Designing a minibinder for a PTS EIIB type-3 domain-containing protein

The target is a PTS EIIB type-3 domain-containing protein from unclassified Chloroflexota, possibly just one domain of it.

Target sequence: MGASADSSAALRVIMVCAGGMSSSLVEGHIRQAAEAVGLALDLRSMSVFELERIDFGLAPAVDVILVAPQVRFLRRSVERRTAPAGIAVLSIEPMDFGMADGEAILHKLLTATGRAPAARA

Starting binder sequence: SPEREKRRVISIILHVWDYITNEIEEEFEREEEEEEFEEEEIEAFIRIFIRIDDLLYAVRNGLISPSSALILLIRIFIAAIRAIRAFRRRRRRR

Predicted structure:
């Protein structure tokens, strides 16, 4: 009974980044990878300053925050802000972000959240 | 080959990115457990990382030669070191 809720609900992800050409491409590639494996994904990108304005007590639930390399130095600040809500915080490696490797980033997401990824092929 | 040189420059950019990130993270961890960071300081570091990301994008897409990219990377690195030093000086004076 409890396991079915996890498989039917969209994975809710916020990517914290600084913007720019790489961020838009990375976001699109993650969505494409999720679509290819049939994962329901609700992905939003925002700046660290936009994230500061979110009241996680009132906002929709968030499962994971991805921290782009441009703002990795702020990871602890993000963790402090989101710890009361129990939200997982993951860093994106510069290689994956700079090469816009959406499949690698999605794999990290699925591994961290315990969702069963389709065989990566 | 042009592709091998491009891959080598991309690798160098990524190593510099990682190095600068680790240095800034250490400063935030070492000195600021109880102090608030000013938005201006955060924005300065973010701008440095945006320049690195834009440089990587430019090399990856053939918008800049590998040699020009290395020159710009050196300039970004110097800017990063200066920003870290300015951050350290401000914290000591406070």
């Amino acid at each position: 009974m409890g396991a079915s809720a996890d498989s039917s609900a969209a994975l809710r992800v916020i990517m914290v980044c600084a913007g720019g050409m790489s961020s838009s491409l990375v976001e699109g590639h993650i969505r494409q990878a999720a679509e290819a494996v049939g994962l329901a994904l609700d992905l939003r990108s925002m700046s660290v300053f936009e994230l500061e304005r979110i009241d996680f007590g009132l906002a929709p639930a968030v499962d994971v925050i991805l921290v782009a390399p441009q703002v990795r130095f702020l990871r602890r600040s993000v963790e402090r802000r989101t710890a009361p809500a129990g939200i997982a915080v993951l860093s994106i490696e510069p290689m994956d972000f700079g090469m816009a490797d959406g499949e690698a980033i999605l794999h990290k997401l699925l591994t961290a959240t315990g969702r069963a990824p389709a065989a990566r092929a | 080959s042009p592709e091998r040189e491009k891959r080598r420059v991309i690798s160098i950019i990524l190593h510099v990115w990682d190095y600068i990130t680790n240095e800034i993270e250490e400063e935030f961890e070492r000195e600021e457990e109880e102090e608030e960071f000013e938005e201006e300081e955060i924005e300065a570091f973010i701008r440095i990382f945006i320049r690195i990301d834009d440089l990587l994008y430019a090399v990856r897409n053939g918008l800049i030669s590998p040699s020009s990219a290395l020159i710009l990377l050196i300039r970004i690195f110097i800017a990063a070191i200066r920003a870290i030093r300015a951050f350290r000086r401000r914290r000591r004076r406070r």

All structures and binding outcomes here are computer predictions, not measurements.

1. We need a binder at least as good as the starting design, our current lead. Is a mutant with I to T at position 50 predicted to clear that bar? Yes, it roughly matches it. The binder's I50, on helix 2, rests against the target's A18, whereas the smaller threonine only grazes A18 and Q70. That hydrophobic contact seems to contribute little, and the current lead stays.

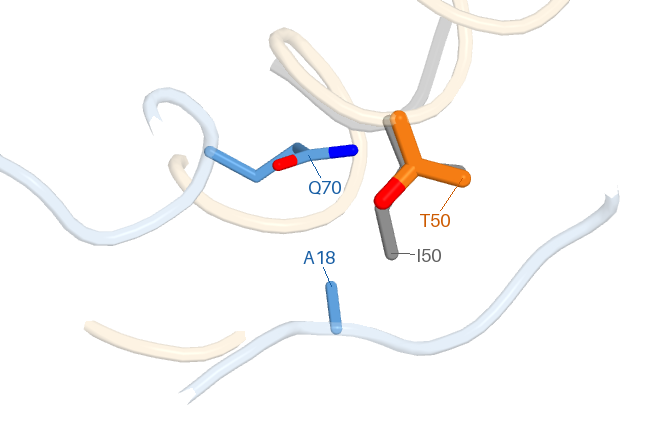
I to T at position 50 beside the target's A18 and Q70, with the old side chain in gray, the new one in orange and target residues in blue. Each close-up shows one of several predicted models, with close polar atoms joined by dashes; the discussion ignores those that don't recur across predictions.

2. Say we put L to K at position 56 into the binder. Is the prediction a gain, a loss or no real change in binding? A loss. The leucine, on helix 2, lies against the target's G98, and lysine gives that up for a hydrogen bond to the target's S22. A charged group is costly to pull out of water, and the new bond probably does not repay the lost nonpolar contact.

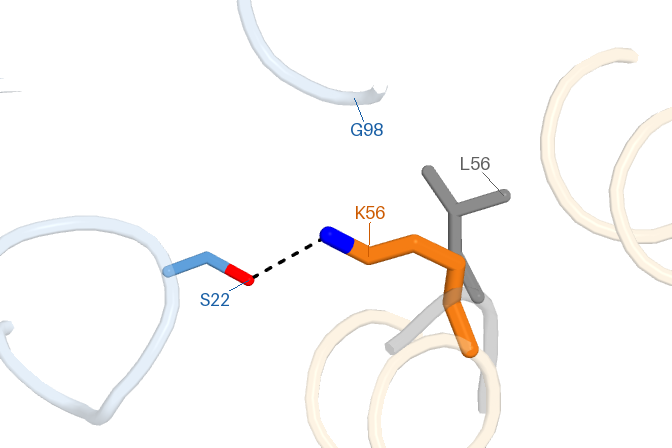
L to K at position 56, with the target's S22 and G98.

3. Good or bad for predicted binding: L to M at position 14 together with F to E at position 45? Bad. On helix 1, methionine keeps leucine's contacts with the target's P94 and M95 and adds G98. On helix 2, glutamate still meets the target's F73, but sets a charge where an aromatic ring was. That is a plausible cause, though this mutant cannot separate the two replacements.

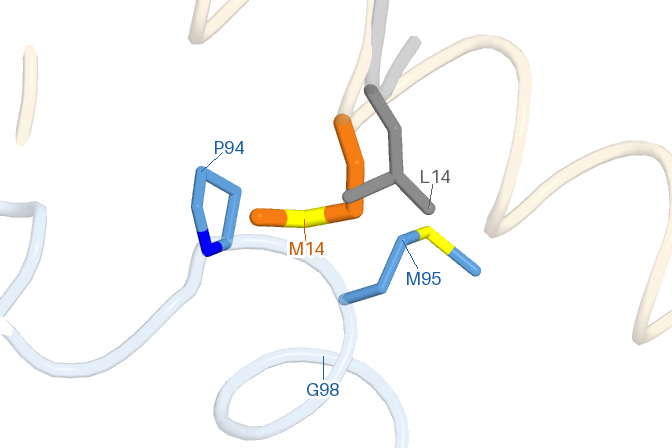
L to M at position 14, with the target's P94, M95 and G98.

4. Is T to E at position 21 likely to strengthen binding? Yes, the prediction improves. Threonine, on helix 1, touches only the target's R72. Glutamate forms a salt bridge with that arginine and also reaches the target's F73, while the binder's N22 and E25 lose their own bonds to R72. A longer, flexible side chain that spans both target residues may be the advantage, with the charge a possible help. This mutant becomes the current lead.

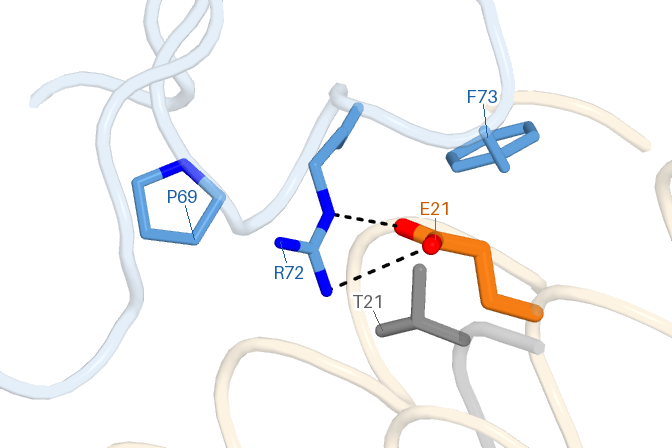
T to E at position 21, with the target's P69, R72 and F73.

5. Is a mutant with W to Y at position 17 expected to be at least as good as the current lead? No, it falls short. Tryptophan, on helix 1, sits against the target's P69 and P94, and prolines make good partners for aromatic rings. Tyrosine keeps both and adds hydrogen bonds to the backbone of the target's P69 and Q70. The contacts alone do not explain the decline.

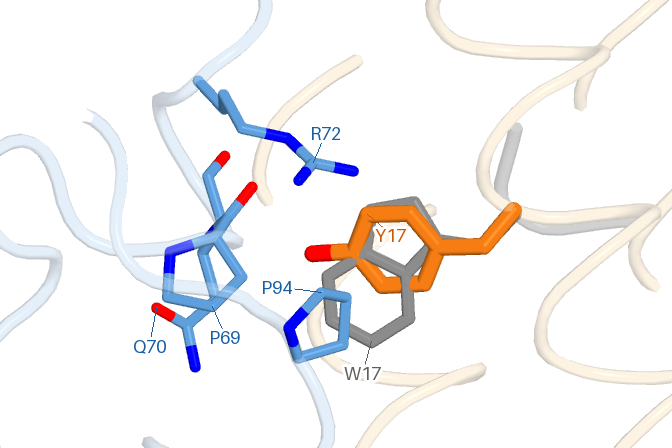
W to Y at position 17, with the target's P69, Q70, R72 and P94.

6. Suppose we combine W to Y at position 17 with I to T at position 46. Does computed binding rise, fall or hold steady? It falls. Tyrosine makes the same contacts as before. On helix 2, I46 nestles against the target's V71 and F73, while threonine meets its A18 instead, and the binder's F37 comes to touch the target's F73 and L74. Since tyrosine alone already does worse, the loss cannot be pinned on threonine.

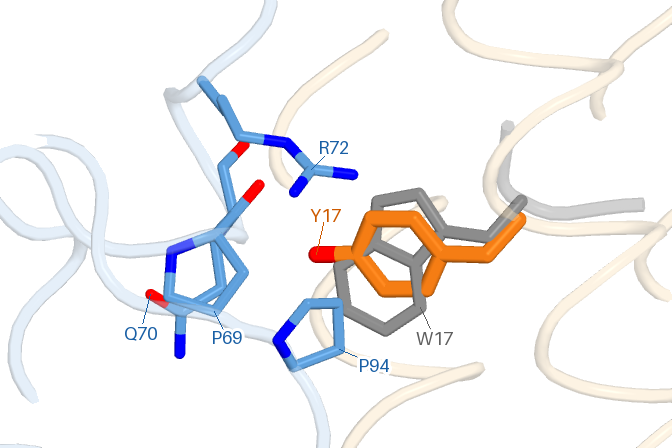
W to Y at position 17, shown with the target's P69, Q70, R72 and P94.

7. Are E to R at position 39 and D to I at position 53, made together, good or bad for modelled binding? Good. Both are on helix 2. Arginine leans on the target's F49 as glutamate did, and its positive charge could suit the face of that ring. Isoleucine trades aspartate's hydrogen bond to the target's Q70 for a nonpolar contact with it, perhaps sparing the cost of burying a charge. The binder's I46 now reaches Q70 too. Either replacement could be responsible, and both pass into the new current lead.

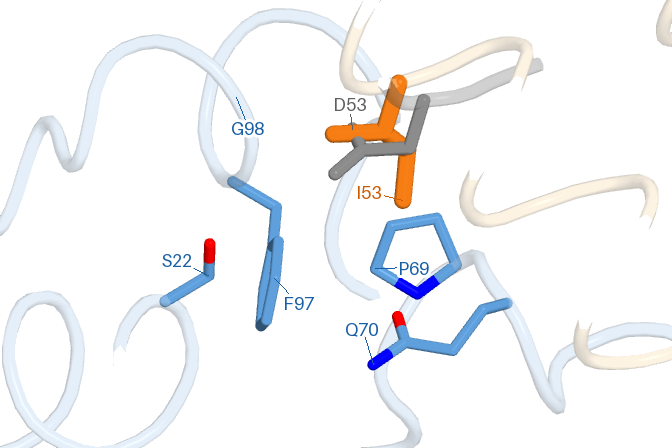
D to I at position 53, with the target's S22, P69, Q70, F97 and G98.

8. Is F to V at position 28 likely to tighten binding? No, it is predicted to be neutral. Phenylalanine, on helix 1, touches the target's L74, and the shorter valine touches its F73 instead. Nearby, the binder's E25 takes over from E29 in the salt bridge to the target's R76. This stretch seems able to rearrange around a smaller hydrophobic residue. The current lead keeps F28.

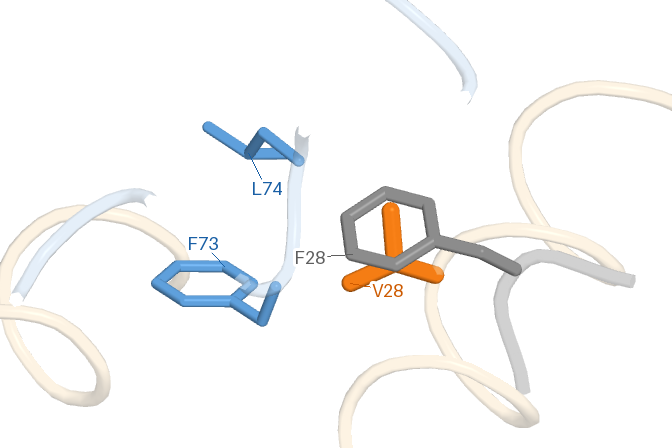
F to V at position 28, with the target's F73 and L74.

9. Does a mutant with E to D at position 29 and F to Y at position 49 measure up to the current lead in the prediction? No, it falls short. Aspartate, on helix 1, preserves the salt bridge with the target's R76, and tyrosine, on helix 2, preserves the contacts with its Q70 and F73. However, the binder's E25 loses touch with F73, and its I46 with Q70. The shorter acid or the added hydroxyl may disturb the fit, but we cannot tell which.

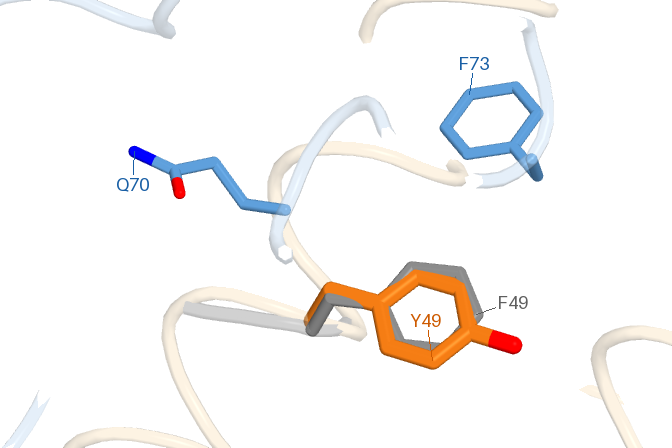
F to Y at binder position 49, with the target's Q70 and F73.

10. Say we introduce W to Y at position 17 now that the current lead carries R39 and I53. Is a gain, a loss or no real change expected? No real change. Tyrosine keeps tryptophan's contacts with the target's P69 and P94, and hydrogen-bonds to the P69 backbone and to the target's R72. That link to R72, absent in the earlier background, may offset the smaller ring. A replacement's effect can depend on the rest of the binder. W17 stays.

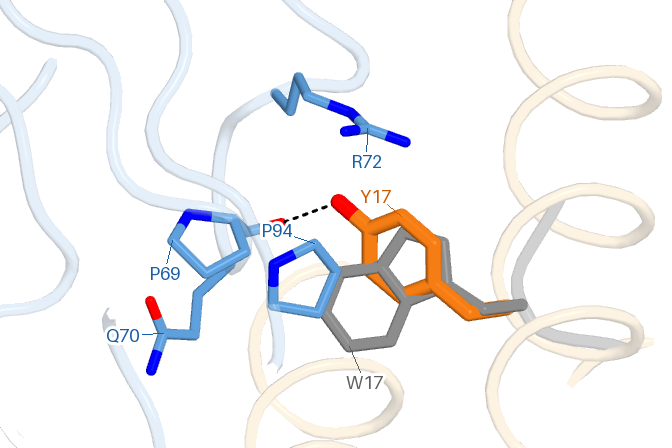
W to Y at position 17, alongside the target's P69, Q70, R72 and P94.

11. Good or bad for computed binding: I to V at position 24? Neither. Valine is one carbon smaller, yet it still reaches the target's F73 from helix 1, which probably explains the tolerance. Meanwhile the binder's E29 loses its salt bridge to the target's R76, and its E32 gains one to the target's R80. The current lead is unchanged.

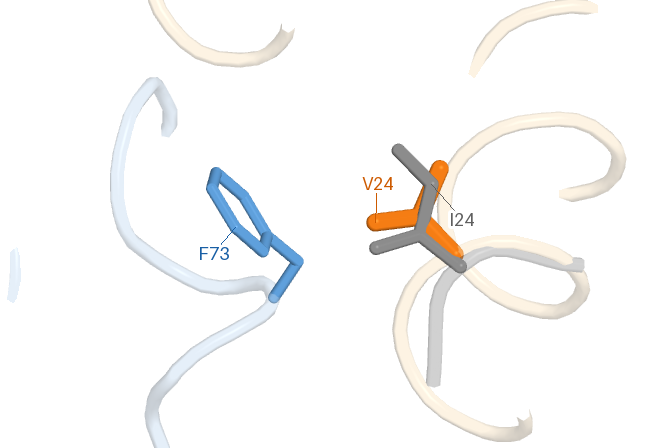
I to V at position 24, with the target's F73.

12. In the current lead, are W to Y at position 17 and I to T at position 46 likely to strengthen binding? No, the pair is predicted to be neutral. Tyrosine again stays against both target prolines and bonds to P69 and R72. Threonine only brushes the target's Q70, V71 and F73, where isoleucine sat firmly. The binder's F37 picks up the target's F73 and L74, which may compensate. Neither replacement is kept.

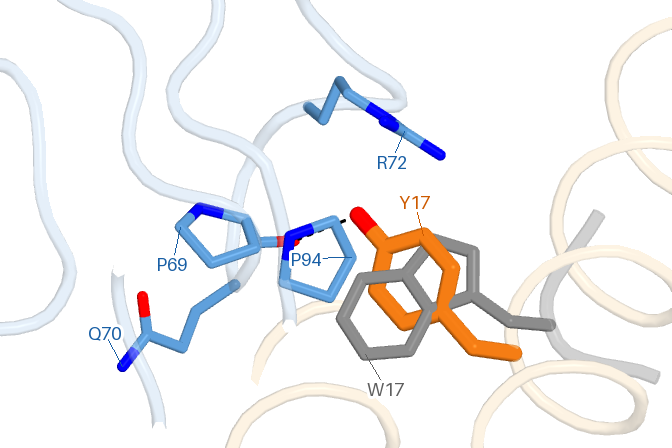
W to Y at position 17, near the target's P69, Q70, R72 and P94.

13. Is a mutant with Y to S at position 57 and R to L at position 60 expected to hold its own against the current lead? Yes, it about matches it. On helix 2, serine gives up tyrosine's contact with the target's M99 but hydrogen-bonds to the backbone of its G98. Leucine retains arginine's contacts with the target's M95 and M99 and adds G98. These methionines may simply need a hydrocarbon surface, which either side chain offers. The current lead stands.

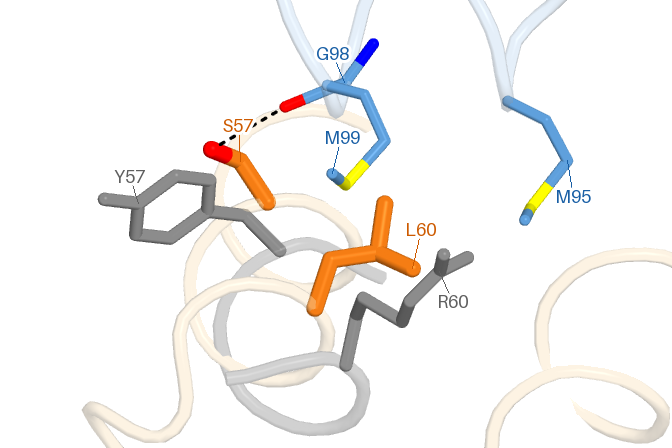
Y to S at position 57 and R to L at position 60, with the target's M95, G98 and M99.

14. Suppose we make E to W at position 21. Is that a predicted gain, a loss or no real change? A large loss. Tryptophan still touches the target's R72 and F73, but the salt bridge is gone. Farther off, the binder's I46 loses the target's Q70 and its R60 loses the target's M95. The bulky, rigid ring may fit poorly here and unsettle the wider interface, so the missing charge need not be the cause.

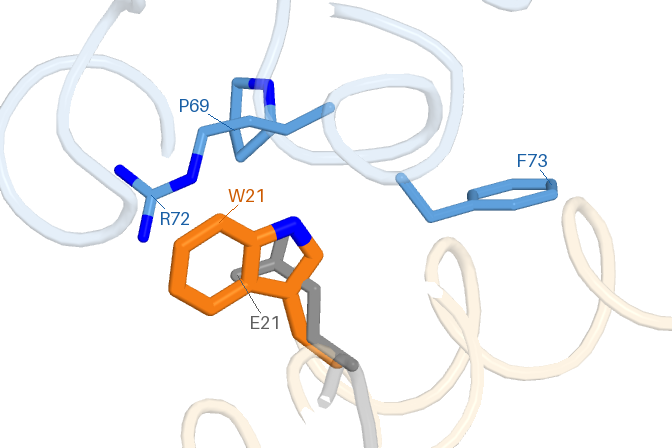
E to W at position 21, with the target's P69, R72 and F73.

15. Taken together, are E to I at position 23 and I to T at position 46 good or bad for predicted binding? Neither. Position 23, on helix 1, has no lasting contact with the target in either form. Threonine keeps the target's Q70 but lets go of V71 and F73, while the binder's F37 gains the target's L74, possibly making up the difference. We stay with the current lead.

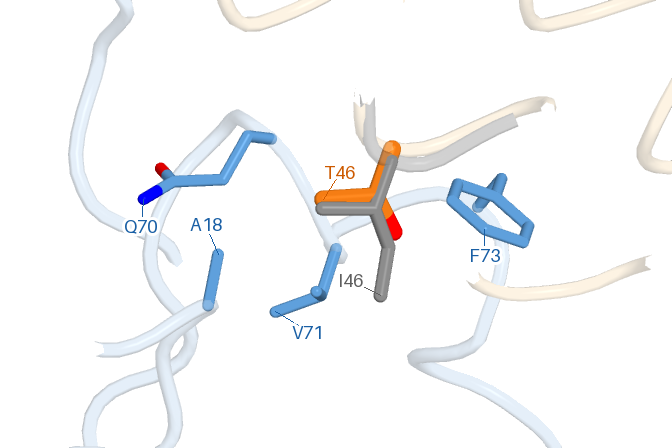
I to T at position 46, with the target's A18, Q70, V71 and F73.

16. Is E to L at position 21, paired with I to T at position 46, likely to improve binding? No, the computed result is about the same. Leucine keeps the contacts with the target's R72 and F73 without a salt bridge. The binder's D18 also loses its bridge to R72, but E25 forms one. Threonine makes only glancing contact with the target. Beside the tryptophan result, this suggests that size and shape at position 21 matter more than charge. Neither replacement is carried forward.

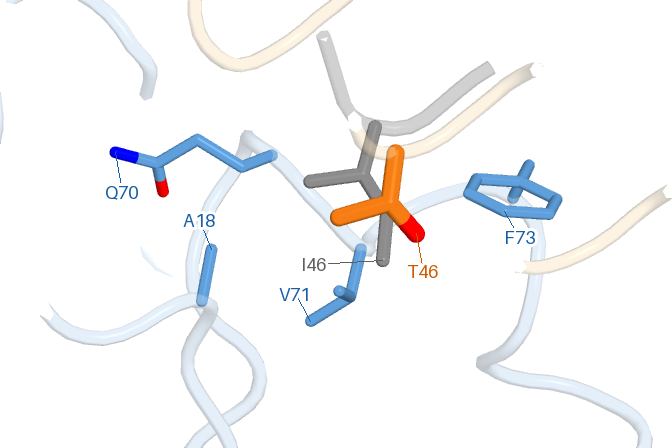
I to T at position 46, shown with the target's A18, Q70, V71 and F73.

17. Is a mutant with R to E at position 85 predicted to be at least as good as the current lead? Yes, it matches it. This position is on helix 3, and neither side chain makes steady contact with the target, which is presumably why reversing the charge has so little effect. R85 stays.

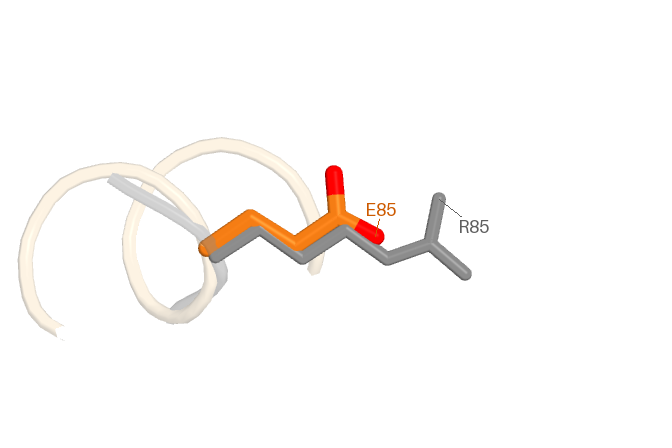
R to E at position 85, with no target residue close enough to be drawn.

18. Say we make I to T at position 46 on its own. Is the modelled outcome a gain, a loss or no real change? No real change. Of isoleucine's target partners, Q70, V71 and F73, threonine retains only Q70. The binder's F37 gains the target's L74 and S77. F37 finds new contacts in every mutant with T46, so it may be compensating for the smaller side chain. The current lead keeps I46.

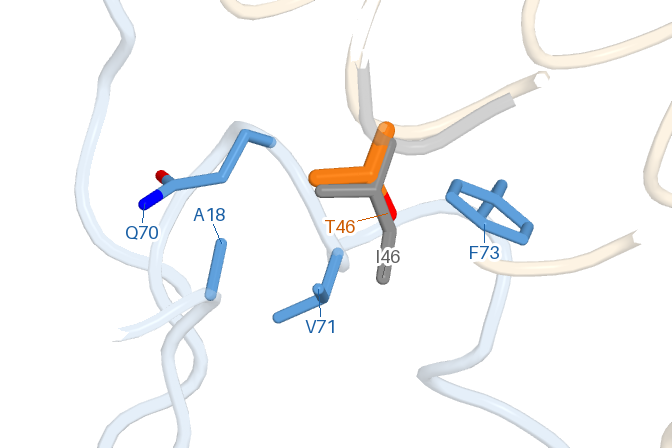
I to T at position 46, alongside the target's A18, Q70, V71 and F73.

The best design overall is the mutant from trial 7, which carries T to E at position 21, E to R at position 39 and D to I at position 53. It is predicted to bind far better than the starting design, with a confidently modelled interface.

Final binder sequence: SPEREKRRVISIILHVWDYIENEIEEEFEREEEEEEFEREEIEAFIRIFIRIIDLLYAVRNGLISPSSALILLIRIFIAAIRAIRAFRRRRRRR

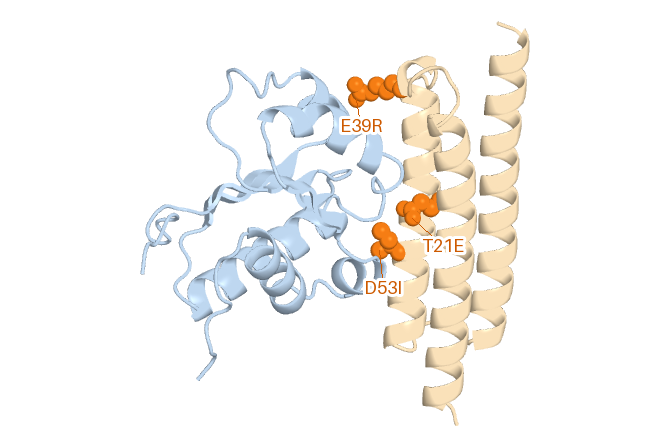
The whole final complex, with the target in pale blue, the binder in pale orange and the side chains that differ from the start as orange spheres.

The predictions favor a binder whose first two helices lay mostly nonpolar side chains over the target's loop from P69 to L74 and its patch from P94 to M99. The target's F73 is the hub, surrounded by the binder's E21, I24, E25, F45, I46 and F49. At position 21 they favor a medium-length, flexible side chain that reaches both R72 and F73: glutamate, or leucine in the one pairing tried. They also favor tryptophan at 17 against the target's prolines, though tyrosine can match it, and leucine at 56. Isoleucine at 53, against the target's Q70, and arginine at 39, against the target's F49, are favored as a pair. Acidic binder residues at 18, 29 and 34 meet the target's R72, R76 and R80, although these salt bridges shift readily.

Smaller side chains are tolerated at binder positions 24, 28, 46 and 50. The predictions argue most strongly against tryptophan at 21, and also against lysine at 56 and the pairings of M14 with E45 and D29 with Y49. For this target, an added hydrogen bond alone is no assurance of better predicted binding.